The target was the gamma subunit of the toluene-4-monooxygenase hydroxylase from Ectopseudomonas mendocina.

Target sequence: SAFPVHAAFEKDFLVQLVVVDLNDSMDQVAEKVAYHCVNRRVAPREGVMRVRKHRSTELFPRDMTIAESGLNPTEVIDVVFEE

Starting antibody Fv, numbered sequentially along each chain: VH: EVQLVESGGGLVQPGGSLRLSCAASGFTFSSHTMNWVRQAPGKGLEWVGEIKYKSKKWTTHYAESVKGRFTISRDDSKNSLYLQMNSLKTEDTAVYYCAREVNLVYQSYVGSGGFDPWGQGTTVTVSS VL: DIVMTQTPLSLSVTPGQPASISCKSSQSLEDSYGNSKLNWVLQKPGQSPQRLIYEVSKRASGVPDRFSGSGSGTDFTLKISRVEAEDVGVYYCMQSLQYPTFGQGTKLEIK

Predicted structure:
């Protein structure tokens, strides 16, 4: 089922509303967000994308689903590169 | 710096067993698919197998030449990759390298960017 | 298995001159997104392999721009515009479309 989030992708200056799914893993969420940012305002690159609540120091596990995350619709998430 | 260091190589008789280790540092080991590649004396590179990461259920895959005899495992809490080699044959004599798969992030998917880094290798000799 | 065939297997080059190495695959290396999964790996004498080029033409970090890769489908080429002494070693092509397979290697030597 549809689940909107506001997504801030690393090195993108825009925060975009992205529709994901309750059953998406955080890896799948990151890929859906990247679709709107990579090869547009952000170049393709090496790395591992991770998802967190906006400005949190804690990263969601990669296999955690949106449904498991405790996120509410329209909340802000960050997609960052783990390095 | 990103590093991989293999250990555990040695001399073993045909039919014997040996366990190789690969210690990782300088990167988030638990986030990467890891590989074993070997090189027989005077020969080229041959892929041995891979082990994926937690969100891919740590799935393993092996070259046909080693399937059923070799087992790849990992311990993410110790940043370590392992290769258990059983029923060793003289043809298994080689330098064994561990290698990290590079993740490439594209617009529509995450793909492989080859292997980087490679370890220094550890030598396994299977001889009577 | 995807068979990777390199030519030549040995190459002797005068410093400052170009070098070219061919790699052919037994089937297309293009994935479903249109990206060719062809890599080049260099093994310098006495050293472990190192990543040189990925996705046909993209240079790994620290690789000089005298190295360039090209090709598509089943035919690929690595070129060195001006060979230097440090380029000595064995060059392997490797496909990562499926479980990786390597070419036989091309040994580059200085004349």
């Amino acid at each position: 089922s549809a689940f909107p989030v506001h997504a801030a992708f690393e090195k993108d200056f825009l925060v975009q509303l992205v529709v994901v799914d309750l059953n998406d893993s955080m890896d799948q969420v990151a890929e859906k967000v990247a679709y709107h940012c990579v090869n547009r305002r952000v170049a393709p690159r090496e790395g591992v994308m991770r998802v967190r609540k906006h400005r949190s120091t804690e990263l969601f596990p990669r296999d955690m689903t949106i449904a498991e995350s405790g996120l509410n619709p329209t909340e802000v998430i960050d997609v960052v590169f783990e390095e | 710096e990103v590093q991989l260091v293999e250990s555990g190589g040695g001399l073993v008789q045909p039919g014997g067993s040996l366990r190789l280790s690969c210690a990782a540092s300088g990167f988030t080991f638990s986030s990467h698919t890891m590989n074993w590649v070997r090189q027989a004396p005077g020969k080229g590179l041959e892929w041995v197998g891979e082990i994926k990461y937690k969100s891919k259920k740590w799935t393993t895959h092996y070259a046909e030449s080693v399937k059923g005899r070799f087992t790849i495992s990992r311990d993410d809490s110790k940043n370590s990759l392992y290769l258990q080699m059983n029923s060793l044959k003289t043809e298994d004599t080689a330098v064994y390298y561990c290698a990290r798969e590079v993740n490439l992030v594209y617009q529509s998917y995450v793909g492989s960017g080859g292997f980087d880094p490679w370890g220094q290798g550890t030598t396994v000799t299977v001889s009577s | 298995d995807i068979v990777m065939t390199q030519t030549p297997l040995s190459l002797s080059v005068t410093p400052g001159q170009p070098a070219s190495i061919s790699c052919k695959s037994s089937q297309s290396l293009e994935d479903s997104y249109g990206n060719s999964k062809l890599n080049w790996v260099l093994q310098k004498p006495g050293q472990s392999p190192q990543r040189l080029i990925y996705e046909v033409s993209k240079r790994a970090s620290g690789v000089p721009d005298r190295f360039s890769g090209s090709g598509s489908g089943t035919d690929f080429t690595l070129k060195i515009s001006r060979v230097e002494a440090e380029d000595v070693g064995v060059y392997y092509c490797m496909q990562s479309l499926q479980y990786p397979t390597f070419g036989q290697g091309t040994k580059l030597e200085i004349k």

Nothing here was measured: all structures and outcomes are computed predictions.

## Candidate 1: VH L104I/F115L

For binding the target, VH L104I/F115L was predicted to be beneficial. In CDR-H3, Leu104 had rested against target Glu46, whereas Ile104 only grazed Arg45 and Glu46. VH position 115 made no lasting target contact as either residue. The contacts did not explain the gain, but both swaps were kept as the baseline for the next comparison.

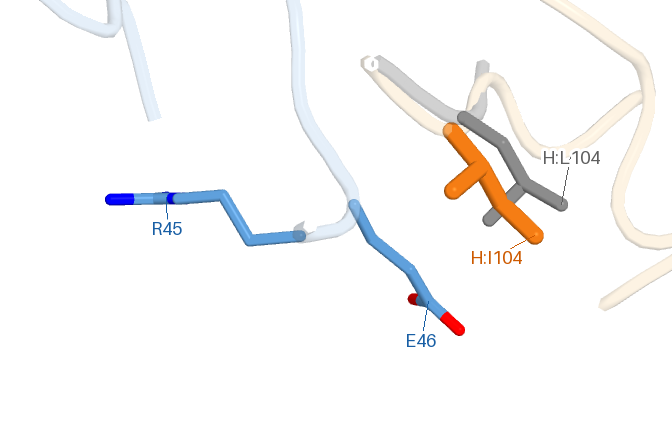
VH L104I, with the old side chain gray, the new one orange, and target Arg45 and Glu46 blue. Only one of the repeated predictions is pictured each time, with dashes for its possible hydrogen bonds; the text counts only contacts that most of the models share.

## Candidate 2: VH H32Y/Q107V

With VH H32Y/Q107V, the binder was expected to grip far more loosely than the baseline. His32 in CDR-H1 had hydrogen-bonded to target Glu83. Gln107 in CDR-H3 had bonded to the backbone of target Tyr35 and packed against Tyr35 and Val38. Valine has no side-chain group for hydrogen bonding, a possible cost, but the new complex was too uncertain to interpret.

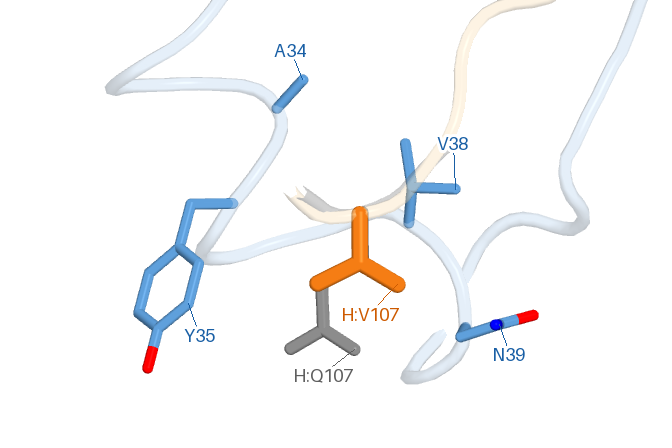
VH Q107V beside target Ala34, Tyr35, Val38 and Asn39.

## Candidate 3: VH N103E/S108G

Predicted affinity after VH N103E/S108G stood above that of the baseline. In CDR-H3, Glu103 kept the main-chain hydrogen bond of Asn103 to target Gly47, and its negative charge added a salt bridge to Arg62. VH Tyr53 also gained a hydrogen bond to that arginine. VH Ser108 had brushed target Tyr35, and Gly108 lay lightly against Glu31, Ala34 and Tyr35. Fuller engagement of Arg62 may have helped, though neither swap was tested alone. Both joined the baseline.

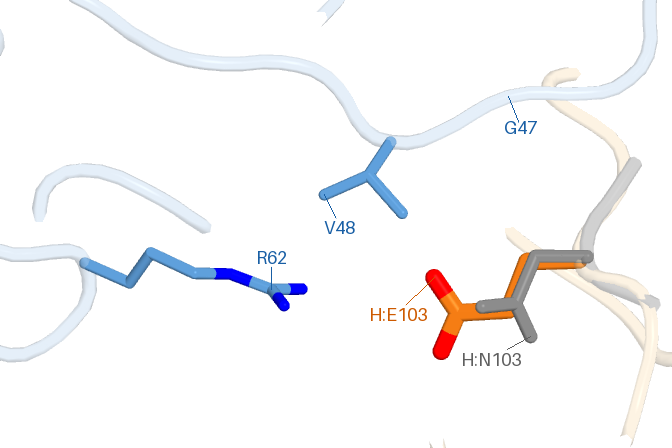
VH N103E with target Gly47, Val48 and Arg62.

## Candidate 4: VH E103W/V105Y

In the VH E103W/V105Y variant, the modelled interaction was greatly weakened. Tryptophan removed the charge that had paired with target Arg62. Val105, also in CDR-H3, had shared a backbone hydrogen bond with target Arg45 and nestled against hydrophobic Met49 and Phe81. Two aromatic rings may have crowded this stretch, although no reliable binding geometry emerged to show it.

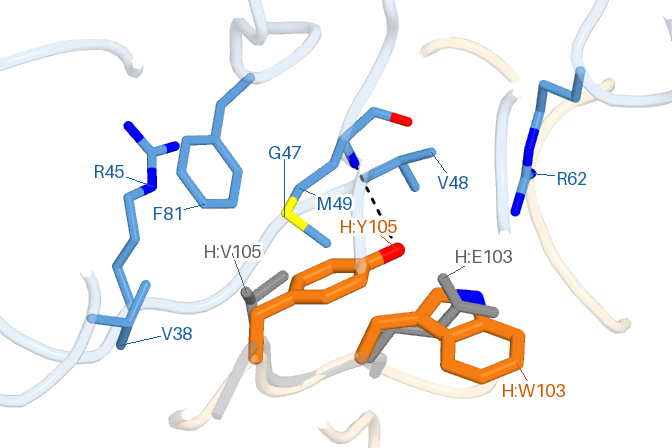
VH E103W/V105Y near target Arg45, Gly47, Met49, Arg62 and Phe81.

## Candidate 5: VH Y53F/Y109S

Here VH Y53F/Y109S lowered predicted binding. Phe53 in CDR-H2 still leaned on target Arg62 but, lacking the tyrosine hydroxyl, lost the hydrogen bond to it. CDR-H3 position 109 only skimmed target Glu31 before and after. The missing bond was one possible cause, but an effect of serine on the loop could not be excluded.

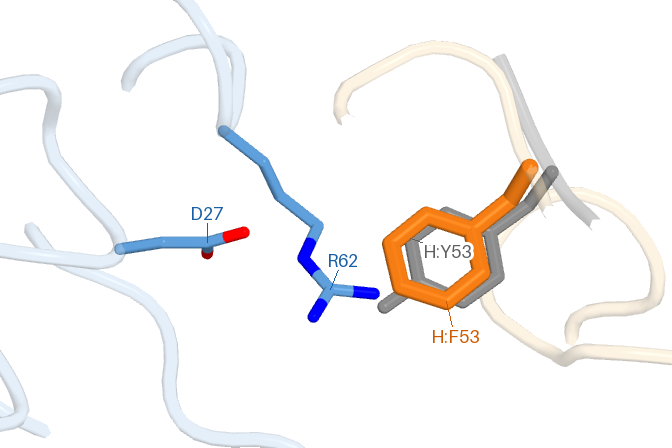
VH Y53F beside target Asp27 and Arg62.

## Candidate 6: VH Y53D/G108R

As far as computed binding went, VH Y53D/G108R was roughly neutral, and the baseline stayed. VH Asp53 replaced the tyrosine's packing and hydrogen bond with a salt bridge to target Arg62, while VH Arg108 settled against target Tyr35. However, VH Ser55 lost its packing on target Arg62 and Asp63, and VH Lys56 brought a like charge near Arg62. Gains and losses may have cancelled.

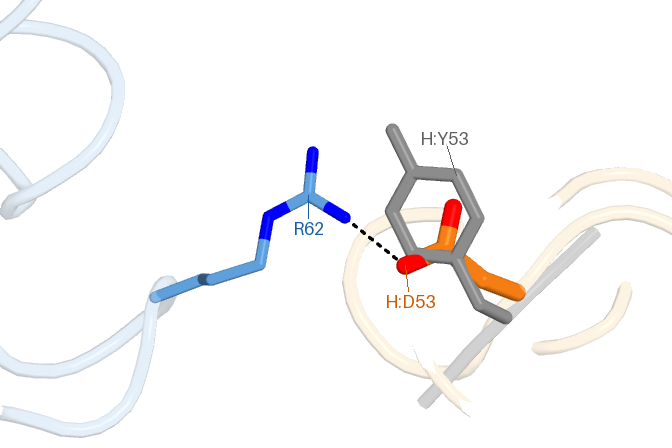
VH Y53D next to target Arg62.

## Candidate 7: VH S55I/Y109K

Once VH S55I/Y109K was made, the predicted grip was much looser than the baseline's. Ile55 in CDR-H2 touched target Arg62 and Asp63 as serine had, but neighbouring VH Tyr53 lost both its contacts with Arg62. VH Lys109 made no stable contact despite the acidic target Glu31 near that position, and VH Thr28 lost its bond to target Glu83. The branched isoleucine may have displaced its neighbour.

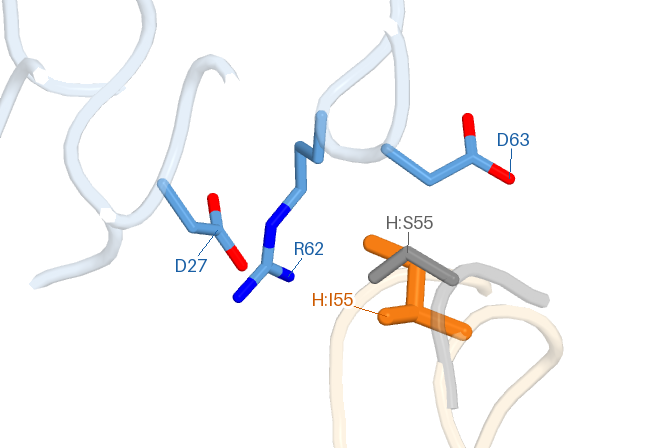
VH S55I with target Asp27, Arg62 and Asp63.

## Candidate 8: VH S31Q/Q107M

Computed affinity after VH S31Q/Q107M fell far below the baseline. In CDR-H1, Gln31 exchanged the serine's hydrogen bond to target Glu82 for one to Arg62. VH Met107 still packed against target Tyr35 and Val38 but lost the bond to the Tyr35 backbone. This suggested that packing alone could not make up for the original polar contacts.

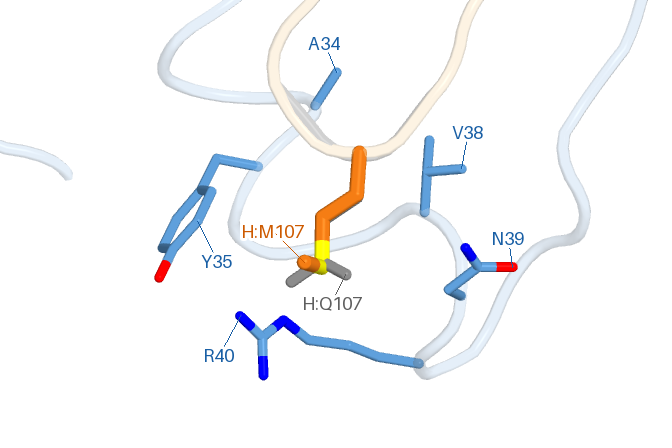
VH Q107M near target Tyr35, Val38, Asn39 and Arg40.

## Candidate 9: VH Q107Y/Y109S

In the VH Q107Y/Y109S variant, the predicted interaction was sharply weakened. VH Tyr107 hydrogen-bonded to target Tyr35 and reached Asn39 and Arg40, but gave up the glutamine's hold on the Tyr35 backbone and on Val38. VH Ser109 had no persistent contact, and the salt bridge from VH Glu103 to target Arg62 disappeared. The ring's new contacts apparently did not offset these losses.

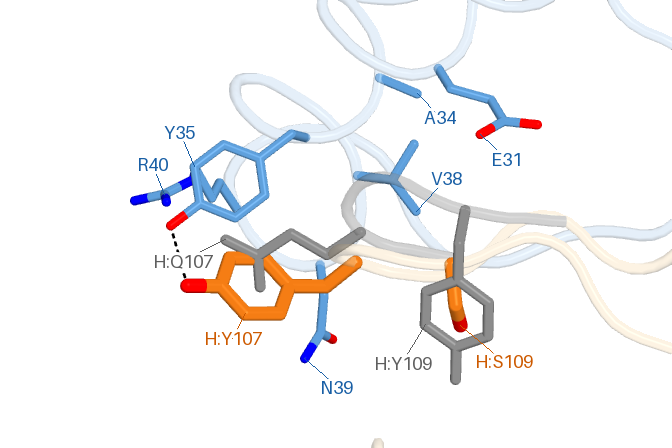
VH Q107Y/Y109S with target Glu31, Tyr35, Val38, Asn39 and Arg40.

## Candidate 10: VH T28L/S55W

Here VH T28L/S55W cut modelled binding severely. Leu28 in CDR-H1 stayed against target Glu82 but lost the threonine's backbone bond to Glu83. VH Trp55 left target Arg62 and Asp63, and both VH Tyr53 and VH Glu103 lost their hold on Arg62. Although VH Lys56 now touched Asp63, the large indole seemed to disrupt this patch.

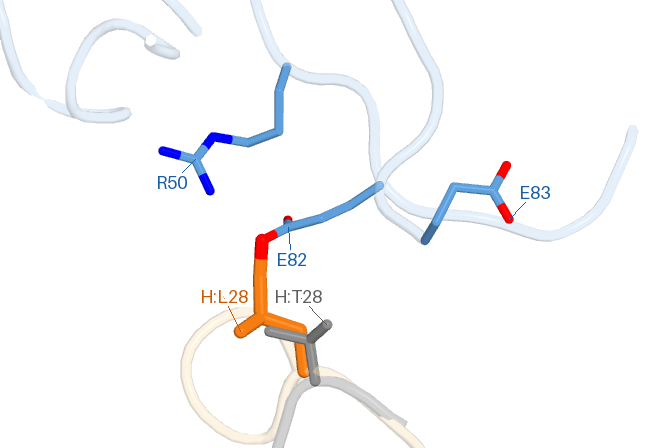
VH T28L beside target Arg50, Glu82 and Glu83.

## Candidate 11: VH I104W/V105Y

For target binding, VH I104W/V105Y was predicted to be strongly detrimental. VH Ile104 had made only glancing contact, while Val105 had fitted against target Met49 and Phe81. The variant could not be placed on the target with confidence. Tyr105 was shared with candidate 4, which cast suspicion on it without isolating it.

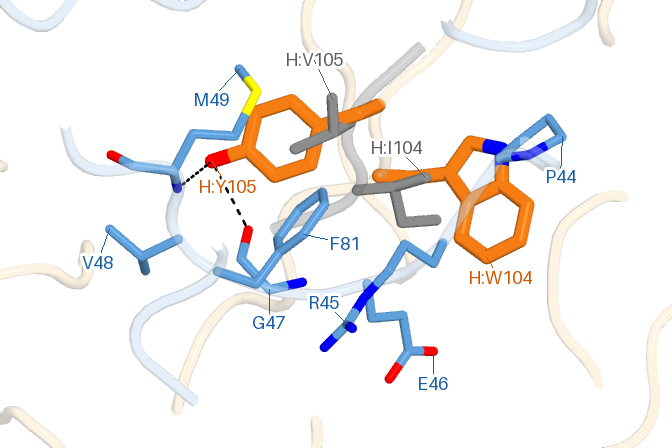
VH I104W/V105Y near target Arg45, Glu46, Met49 and Phe81.

## Candidate 12: VH V102R/VL N35Y

With VH V102R/VL N35Y, the binder was expected to grip more tightly than the baseline. In CDR-H3, Val102 had simply packed against target Glu46, whereas Arg102 kept that contact and added a salt bridge. VL Tyr35 in CDR-L1 brushed target Asn39, where asparagine had made no lasting contact, and VL Tyr54 gained packing on Glu46. Charge pairing was a plausible source of the gain, even though VH Glu103 lost its bridge to target Arg62. Both swaps entered the baseline.

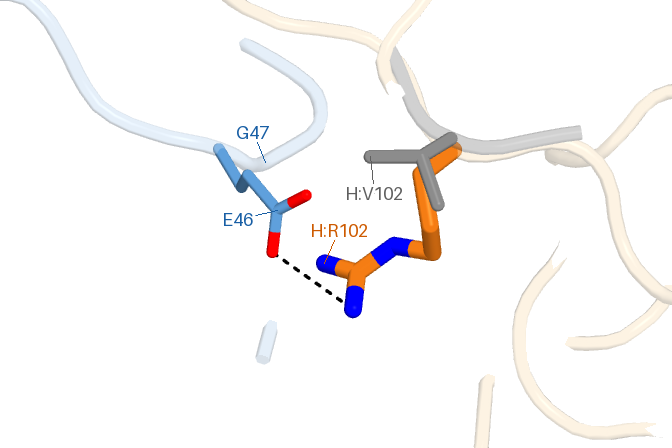
VH V102R with target Glu46 and Gly47.

## Candidate 13: VH Y53D/V105W

Predicted affinity after VH Y53D/V105W stood far below the new baseline. VH Asp53 traded packing on target Arg62 for a salt bridge. VH Trp105 kept the valine's contacts and added target Ala30, Glu31 and Gly47, but VH Gln107 lost target Val38, VH Val110 lost Glu31, and VH Ser55 lost Asp63. Since Asp53 had been tolerated in candidate 6, bulk at 105 was the likelier problem.

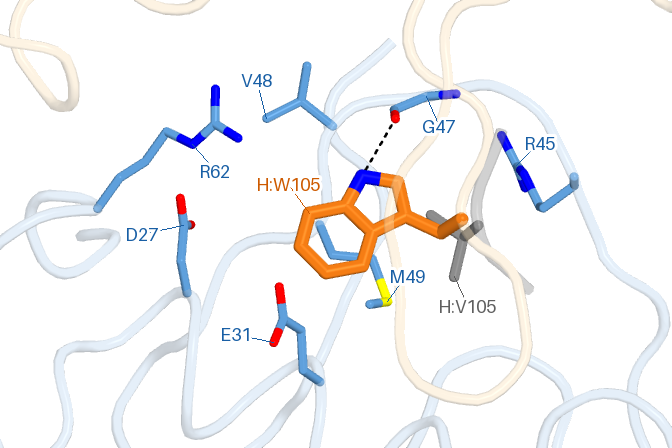
VH V105W among target Glu31, Arg45, Gly47 and Met49.

## Candidate 14: VH E103Y/Q107Y

In the VH E103Y/Q107Y variant, the computed interaction was much weaker. VH Tyr103 retained the main-chain bond to target Gly47 and added packing on Val48. VH Tyr107 lay against target Tyr35, Val38 and Asn39 but lacked the glutamine's bond to the Tyr35 backbone. Again, extra aromatic surface appeared a poor trade for that bond.

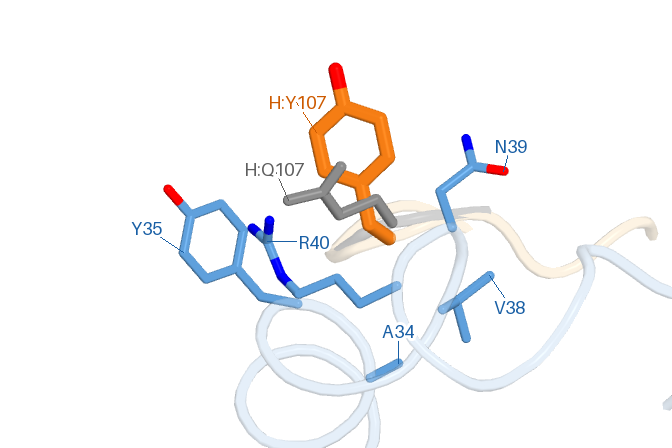
VH Q107Y beside target Tyr35, Val38 and Asn39.

## Candidate 15: VH H32Y/Q107Y

Here VH H32Y/Q107Y greatly lowered predicted binding. VH Tyr32 bonded to target Glu83 as histidine had and also touched Val48, while VH Lys54 gained a salt bridge to target Asp63. VH Tyr107 hydrogen-bonded to target Tyr35 but no longer to its backbone, and lost Val38. With the lost contacts confined to position 107, that swap seemed the more costly.

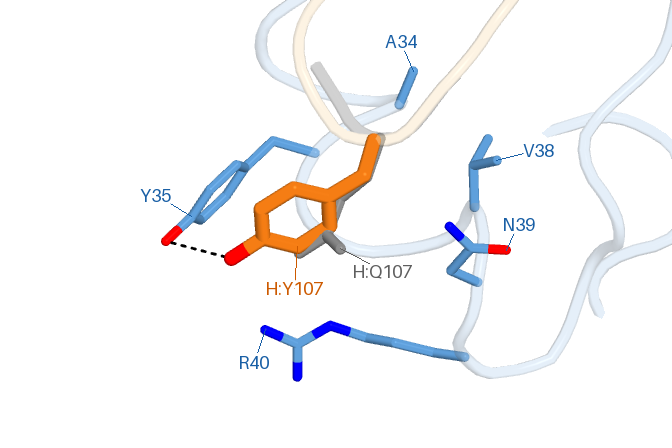
VH Q107Y with target Ala34, Tyr35, Val38 and Arg40.

## Candidate 16: VH Y53F/E101P

In terms of modelled binding, VH Y53F/E101P was detrimental. VH Tyr53 only packed against target Arg62 in this baseline, and Phe53 did likewise. CDR-H3 position 101 had no stable target contact either way. Elsewhere CDR-H1 gained hydrogen bonds, but VH Ser31 lost target Val48 and VH Gln107 lost Val38. The swapped residues' own contacts offered no explanation, though proline may have reshaped the loop.

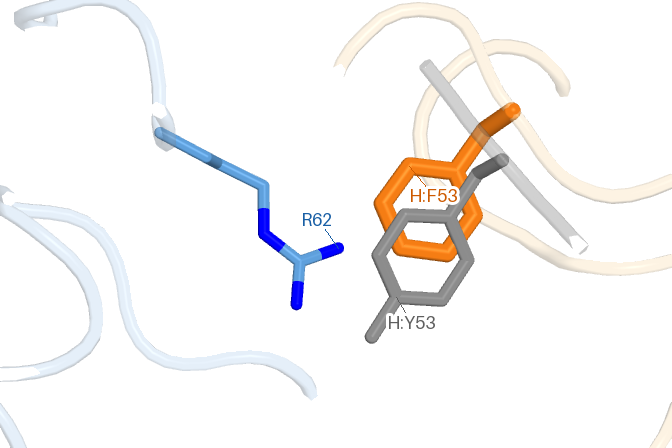
VH Y53F next to target Arg62.

## Candidate 17: VH Q107Y/V110Y

Once VH Q107Y/V110Y was made, the binder was predicted to hold on far more loosely than the baseline. VH Tyr107 bonded to target Tyr35 and Arg40, giving up the Tyr35 backbone and Val38. Further along CDR-H3, Val110 had rested on target Glu31, whereas Tyr110 reached Val48 and Met49 and bonded to the Met49 backbone. The larger residues found partners but presumably fitted less well.

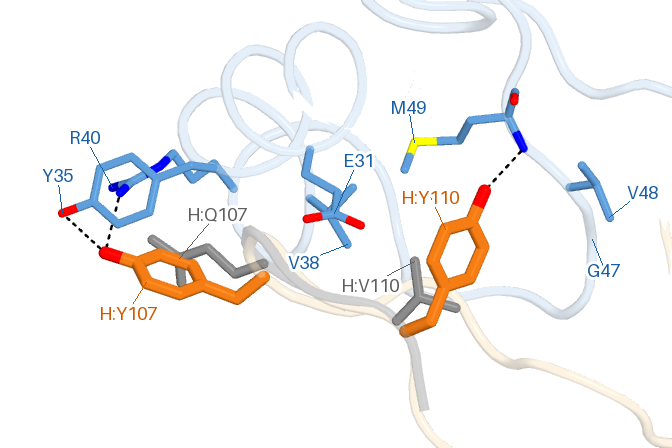
VH Q107Y/V110Y near target Glu31, Tyr35, Arg40, Val48 and Met49.

## Candidate 18: VH S55K/Y106A

Expected affinity after VH S55K/Y106A lay far below the baseline. VH Ser55 had hydrogen-bonded to target Asp27 and touched Asp63, yet Lys55 engaged neither despite its complementary charge. In CDR-H3, Tyr106 had packed against target Pro44, which the small Ala106 scarcely reached. VH Tyr53 also lost target Arg62, and VH Gln107 lost Val38. Either swap could have been responsible.

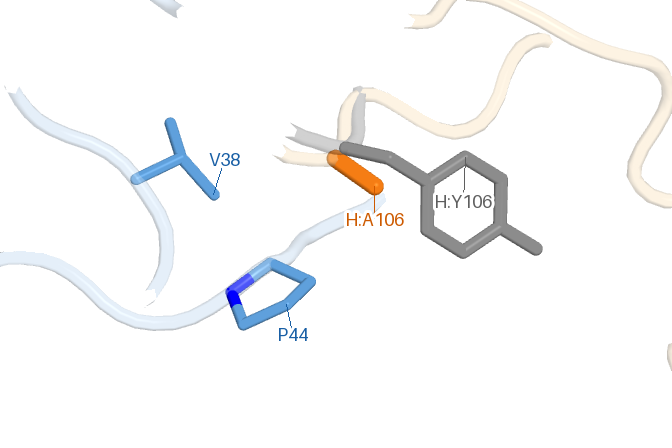
VH Y106A beside target Val38 and Pro44.

## Candidate 19: VH T28R/S55N

In the VH T28R/S55N variant, the modelled interaction was severely weakened. VH Arg28 formed a salt bridge with target Glu82, but lost the threonine's bonds to Glu83 and approached positively charged Arg50. VH Asn55 lost the bond to target Asp27 and only grazed Asp63, while VH Tyr53 shifted from Arg62 to Asp63. Repulsion and lost hydrogen bonds may have outweighed the new bridge.

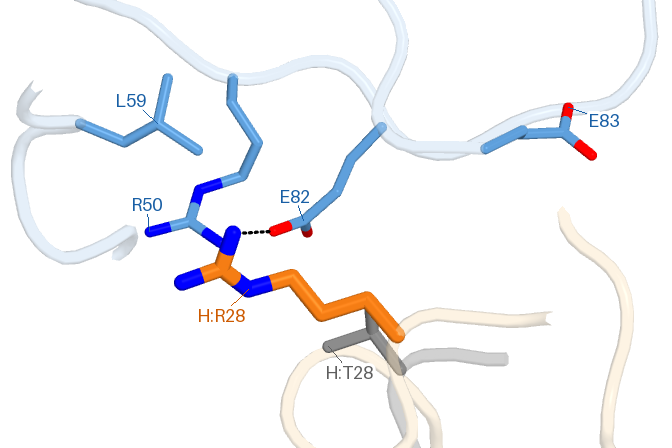
VH T28R with target Arg50, Glu82 and Glu83.

## The resulting design

Candidate 12 was the best overall, with predicted binding far better than that of the starting Fv. It carried VH V102R/N103E/L104I/S108G/F115L and VL N35Y.

Final sequence: VH: EVQLVESGGGLVQPGGSLRLSCAASGFTFSSHTMNWVRQAPGKGLEWVGEIKYKSKKWTTHYAESVKGRFTISRDDSKNSLYLQMNSLKTEDTAVYYCAREREIVYQGYVGSGGLDPWGQGTTVTVSS VL: DIVMTQTPLSLSVTPGQPASISCKSSQSLEDSYGYSKLNWVLQKPGQSPQRLIYEVSKRASGVPDRFSGSGSGTDFTLKISRVEAEDVGVYYCMQSLQYPTFGQGTKLEIK

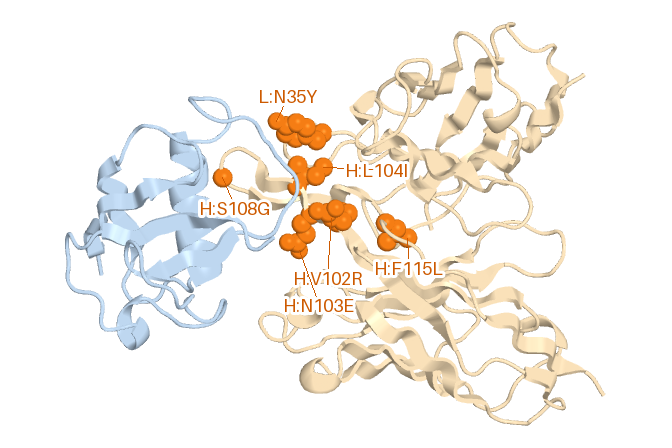
The whole final complex, with the target pale blue, the binder pale orange and side chains that differ from the start as orange spheres.

The predictions favored a CDR-H3 that bonded to the target's backbone: VH Glu103 to Gly47 and VH Val105 to Arg45 through their main chains, and VH Gln107 to Tyr35 through its side-chain amide. Packing came from compact VH Val105 on target Met49 and Phe81, aromatic VH Tyr106 on Pro44, and VH Val110 on Glu31. Positive charge suited target Glu46, which paired with VH Arg102 and the framework residue VL Arg51, with VL Tyr54 packed alongside. Glutamate was the preferred residue at VH 103, although its salt bridge did not persist.

In the other VH loops, the predictions favored modestly sized polar residues: Thr28, Ser31 and His32 facing target Glu82 and Glu83, and Ser55 facing target Asp27 and Asp63. At VH 53 they favored tyrosine against target Arg62, with aspartate tolerated in one pairing.

They argued against aromatic bulk at VH 105, against valine, methionine or tyrosine at VH 107, and against larger residues at VH 55, each of which coincided with Tyr53 leaving target Arg62. Because every swap came with a partner, these preferences remained inferences, firmest where they recurred across different pairings.